Nanobody variants against a probable molybdenum cofactor guanylyltransferase

The target was a probable molybdenum cofactor guanylyltransferase from the Bacteroidota/Chlorobiota group, possibly a single domain of it. The binder was a nanobody (VHH), numbered here sequentially along its chain. All structures and effects on binding were computed, and none was measured.

Target sequence: MKKDITGIILCGGKSSRMQTNKALLKISGKPVIEIIAERLKSIFNVVLISTNDSKKYNFLNLPLVNDIINDKGPLGGIYSALKLSTTEKNFIISCDMPLINVELIKYLINLNSDKAILLPKSKGRIHQLCGVYSKSVISIIEDVFNLSQVNKSIKGSVYELIEIVPTNLIDVEHLPFYDENQFLNMNSPEDYELIKNIYENQ

Starting nanobody: EVQLQESGGGLVQAGGSLRLSCAASGSVSDIVSTGWYRQAPGKQREVVAVIYGKGKALYVDSVKGRFTISRDNAKNTVYLQMNSLKPEDTAVYYCNVKRLTVSLFPEWGKGTLVTVSS

The site on the target spanned a helical stretch carrying S136, S139, I140, D143, L147 and V150, a loop from N151 to I154, and residues I162 to P166, with A116 nearby. Each mutant was built on the best design so far, called the parent, and compared with it.

Mutant 1. V50A and Y52F, both in CDR2, were predicted to be strongly deleterious. In the parent, V50 had grazed target L147 and Y52 had rested against target I164, but the mutant could not be placed reliably on the target. Either the missing tyrosine hydroxyl or the smaller side chain at 50 could have been responsible.

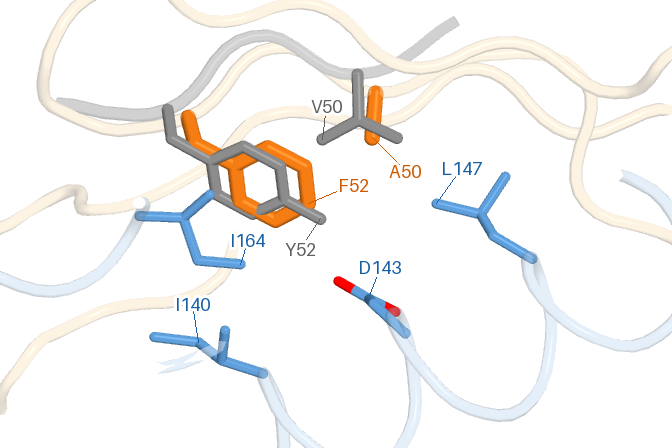
Y52F and V50A near target I140, D143, L147 and I164, with old side chains in gray, new ones in orange and target residues in blue. Only one of the repeated predictions is pictured each time, with dashes for its possible hydrogen bonds; a bond that most other predictions lack is treated as absent in the text.

Mutant 2. Y59T in CDR2 was predicted to boost binding, and this mutant became the parent. Residue 59 hydrogen-bonded to target N151 through its backbone, which threonine did as well as tyrosine. Elsewhere, binder K54 gained contact with target E163 and binder L58 left target L147. These shifts did not clearly explain the gain.

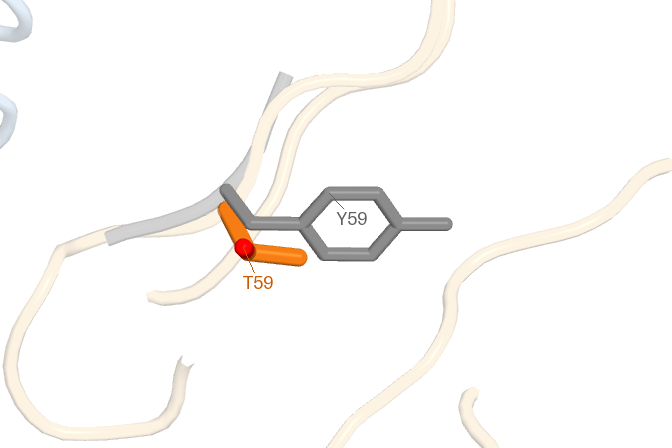
Y59T, with no target residue close enough to be drawn.

Mutant 3. With L58E in CDR2 and S103G in CDR3, predicted affinity rose sharply, and both changes were carried forward. Glutamate kept the leucine's packing on target I154 and added a hydrogen bond to N151, plausibly suiting a loop that is partly hydrophobic and partly polar. G103 lightly touched target S136, where serine had made no lasting contact. Binder L104 also settled on S136, K98 gained a hydrogen bond to target S139, and V32 moved from target I140 to P166. The two changes could not be credited separately.

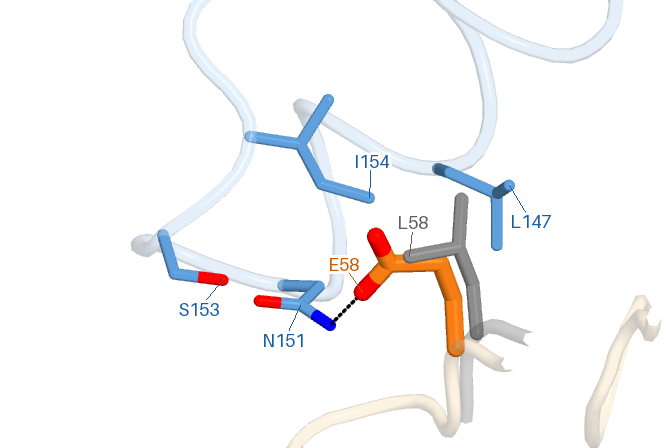
L58E beside target L147, N151, S153 and I154.

Mutant 4. The CDR2 pair K54H and K56E made the modelled interaction much weaker, leaving no dependable binding pose. K54 had hydrogen-bonded to the backbone of target I162 and V165, and K56 had formed a salt bridge with E163. A glutamate at 56 would probably repel that acid, although the histidine may also have contributed.

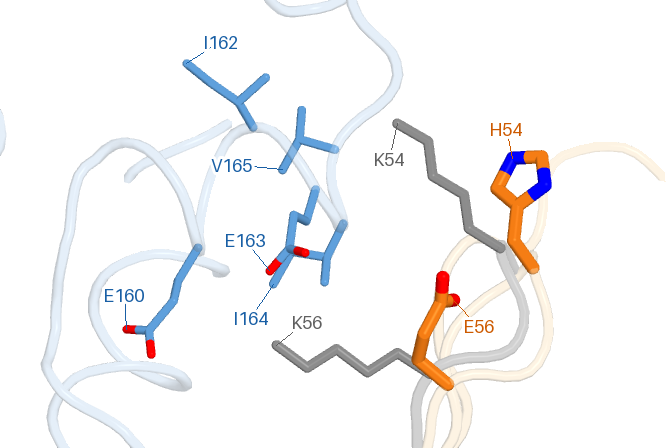
K54H and K56E laid onto the parent's pose, near target I162, E163, I164 and V165.

Mutant 5. V32L in CDR1 together with Y52E was predicted to diminish binding greatly. No convincing complex emerged. V32 had lain against target P166 and Y52 against I164. A carboxylate seemed a poor substitute for an aromatic ring on that hydrophobic surface, but the longer leucine could have interfered too.

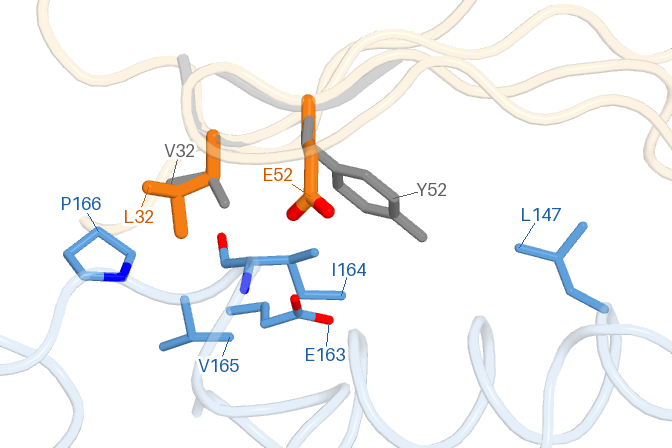
Y52E and V32L laid onto the parent's pose, near target E163, I164 and P166.

Mutant 6. Predicted affinity fell steeply with Y52L and the CDR3 change K98Y, and the pose again became uncertain. Leucine kept position 52 hydrophobic but removed the ring that had met target I164. Tyrosine at 98 removed the charge of a lysine that had paired with target D143 and hydrogen-bonded to S139. Either loss might have sufficed.

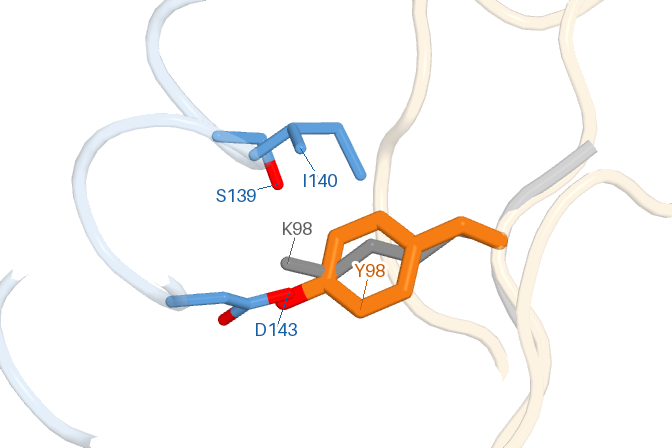
K98Y laid onto the parent's pose, near target S139, I140 and D143.

Mutant 7. S33G in CDR1 and L100I in CDR3 were predicted to be highly deleterious. Glycine lost the serine's faint contact with target I140. Whereas L100 had packed on target P166, isoleucine lay against S136 and made a backbone hydrogen bond to S139. Binder V32 also left P166, and K98 lost its bond to the S139 backbone. Branching closer to the backbone at 100, or added flexibility at 33, may have displaced the loops.

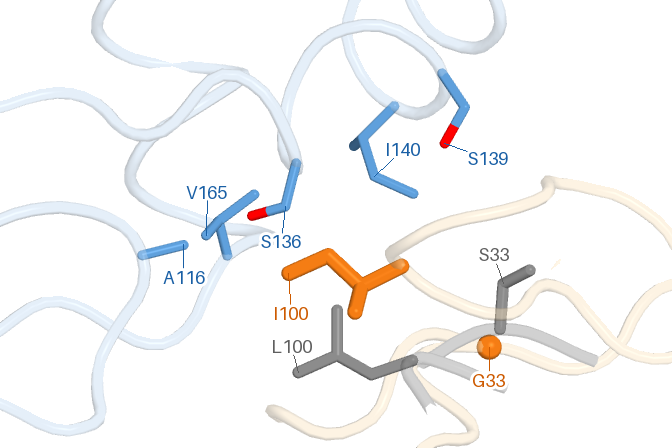
L100I and S33G near target A116, S136, S139 and I140, with the parent laid onto the new pose.

Mutant 8. The modelled interaction got weaker with E58N and G103L. The shorter asparagine still touched target I154 but lacked the glutamate's hydrogen bond to N151. L103 packed on target K135 and S136, while its neighbour L104 lost its contact with S136 and its backbone bond to S139. The added bulk may simply have pushed that neighbour aside.

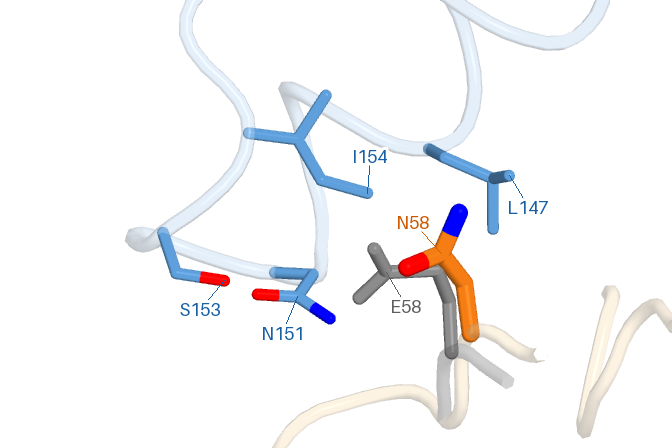
E58N beside target L147, N151, S153 and I154.

Mutant 9. On its own, L104V in CDR3 was predicted to diminish binding. Leucine had packed on target S136 and I140 and hydrogen-bonded to S139 through its backbone. Valine made no persistent contact, and binder K98 lost a hydrogen bond to S139. The shorter side chain apparently gave up the leucine's hold on the helix with too little in return.

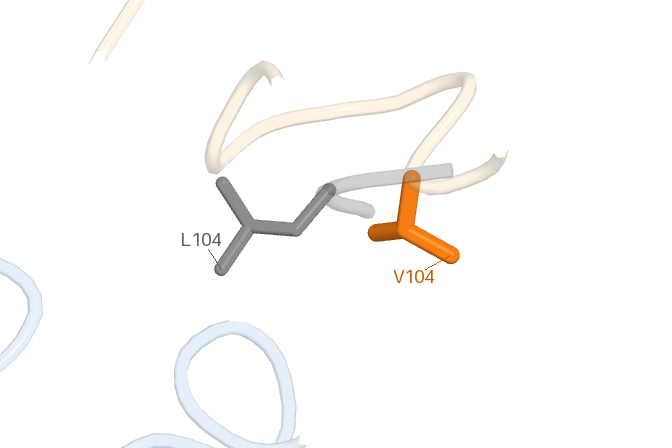
L104V with the parent laid onto the new pose and no target residue close enough to be drawn.

Mutant 10. L104G and P106R, both in CDR3, were predicted to be beneficial and passed into the new parent. Glycine gave up the leucine's contacts and only brushed target S139. Proline had likewise only brushed S139, but arginine formed a salt bridge with target D143, joining binder K98 on that acid. Binder L100 also reached target A116. The new charge pair plausibly outweighed the lost packing, perhaps helped by a more flexible loop, though neither change was tested alone.

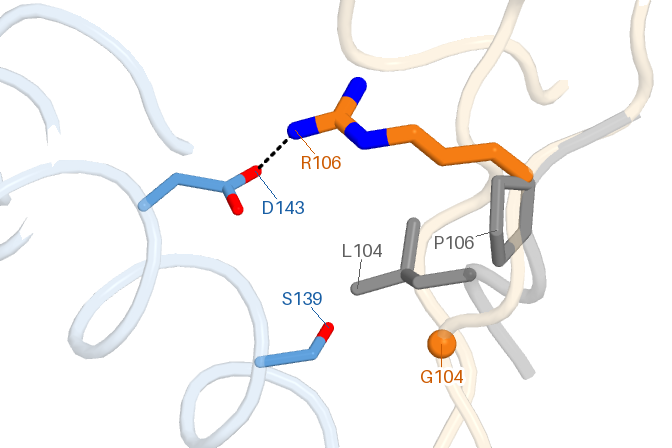
L104G and P106R near target S139 and D143, with the previous parent laid onto the new pose.

Mutant 11. Combining V32E with K98Y caused a large fall in predicted affinity. E32 pressed on target I140 and P166, which valine had only skimmed, bringing a charge to a hydrophobic patch. Y98 lay along target S136, S139 and I140 and hydrogen-bonded to the S136 backbone, but the lysine's salt bridge to D143 was gone.

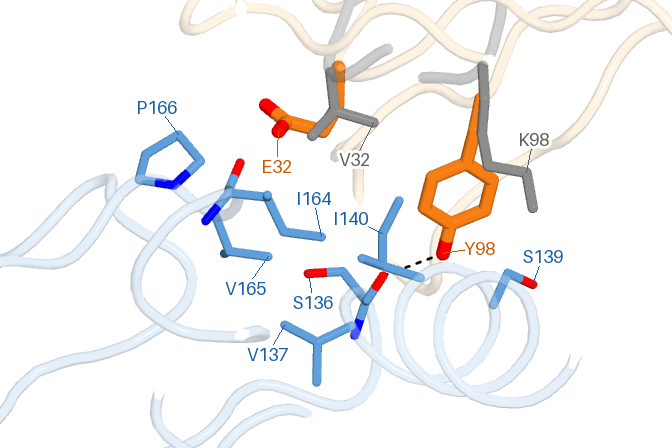
K98Y and V32E near target S136, S139, I140 and P166.

Mutant 12. K98Y alone was also predicted to be strongly deleterious, so V32E was not needed for a large loss. Tyrosine again packed on target S139 and I140 and bonded to the S136 backbone, in place of the lysine's bonds to D143 and the S139 backbone. Binder L100 also lost contact with I140. Aromatic packing appeared unable to replace the positive charge, even with R106 present.

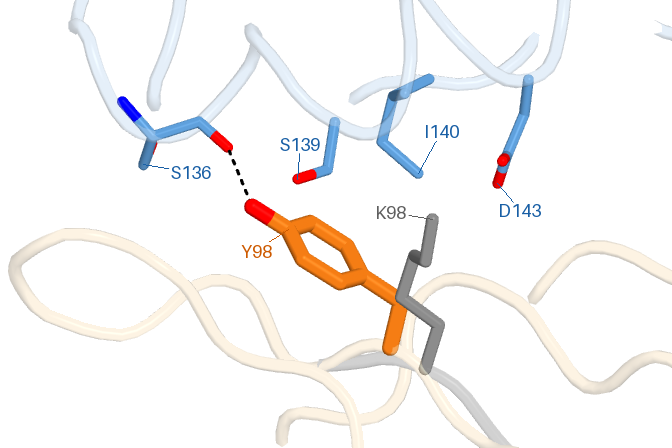
K98Y beside target S136, S139, I140 and D143.

Mutant 13. V32I and R106I weakened the modelled interaction. I32 packed more firmly on target I140, while binder K98 and L100 both lost contact with that residue. I106 made no stable contact where arginine had paired with target D143. This was consistent with that salt bridge mattering, although crowding around I140 could also have been the cause.

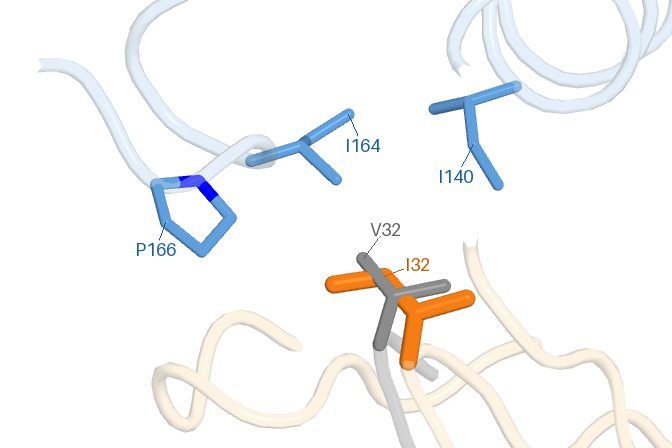
V32I near target I140, I164 and P166.

Mutant 14. Y52V with L100F was predicted to diminish binding severely, and no trustworthy pose was found. Valine may have been too short to cover target I164 as tyrosine had. Phenylalanine may have been too bulky for the space that leucine had filled among target A116, S136, I140 and P166.

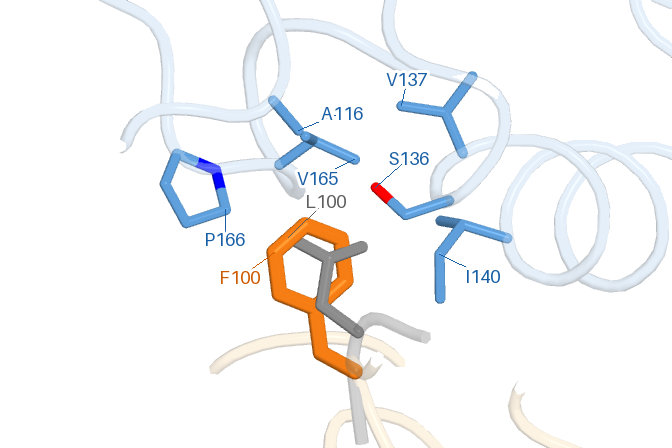
L100F among target A116, S136, I140 and P166.

Mutant 15. K54E was predicted to be neutral, and the parent was retained. Lysine had hydrogen-bonded to the backbone of target I162 and V165 and packed along E163 to V165, whereas glutamate made only glancing contact with E163. The contacts did not explain this tolerance. It suggested that K56E was the more damaging change in mutant 4, though histidine at 54 was never tested alone.

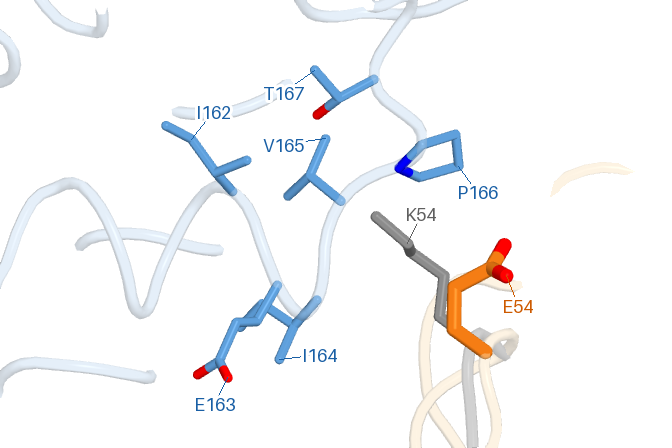
K54E near target I162, E163, I164 and V165.

Mutant 16. Predicted affinity fell with K98H and G104S. Histidine hydrogen-bonded to target S139 and D143 and kept contact with I140, but formed no salt bridge. Serine added packing on target S136 and a hydrogen bond to S139, which glycine had barely reached. A largely uncharged histidine probably could not match lysine opposite D143, although the serine's effect was not isolated.

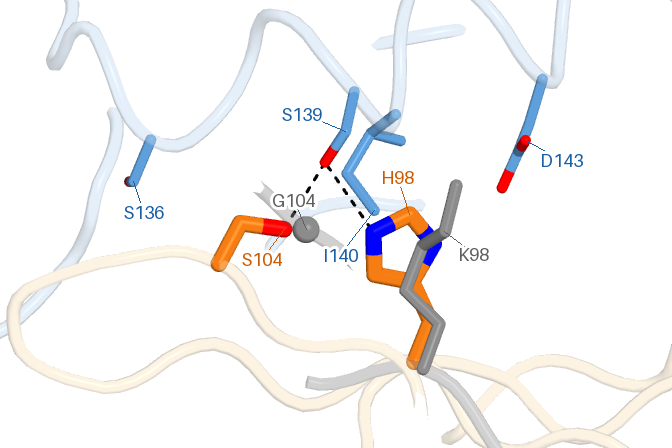
K98H and G104S near target S136, S139, I140 and D143.

The best design was mutant 10, carrying L58E, Y59T, S103G, L104G and P106R. It was predicted to bind far more strongly than the starting nanobody, and its interface was modelled with confidence.

Final nanobody: EVQLQESGGGLVQAGGSLRLSCAASGSVSDIVSTGWYRQAPGKQREVVAVIYGKGKAETVDSVKGRFTISRDNAKNTVYLQMNSLKPEDTAVYYCNVKRLTVGGFREWGKGTLVTVSS

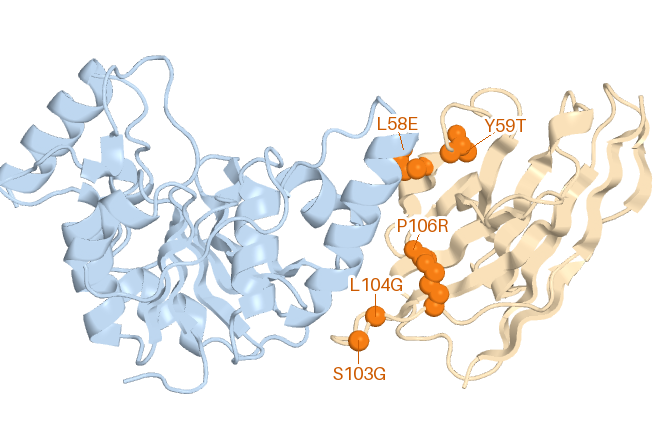
The final complex, with the target in pale blue, the nanobody in pale orange and the side chains that differ from the start as orange spheres.

Overall, the predictions favored positive charge opposite the target's acids: binder K98 and R106 at D143, and K56 at E163. Only the lysine at 98 was supported by a single change. They also favored tyrosine at 52 on target I164 and leucine at 100 between target I140 and P166. Every mutant altering either did much worse, though always with a second change present.

Along target L147 to I154, the favored design used framework V47, V60 and D61, the small T59, and E58, which still packed on I154 although its bond to N151 did not persist in the final model. Glycines at 103 and 104 accompanied predicted gains, and position 54 tolerated charge reversal. The predictions argued against uncharged residues at 98 or 106, an acid at 56, and reshaping the side chains at 52 or 100, even when a replacement made new contacts.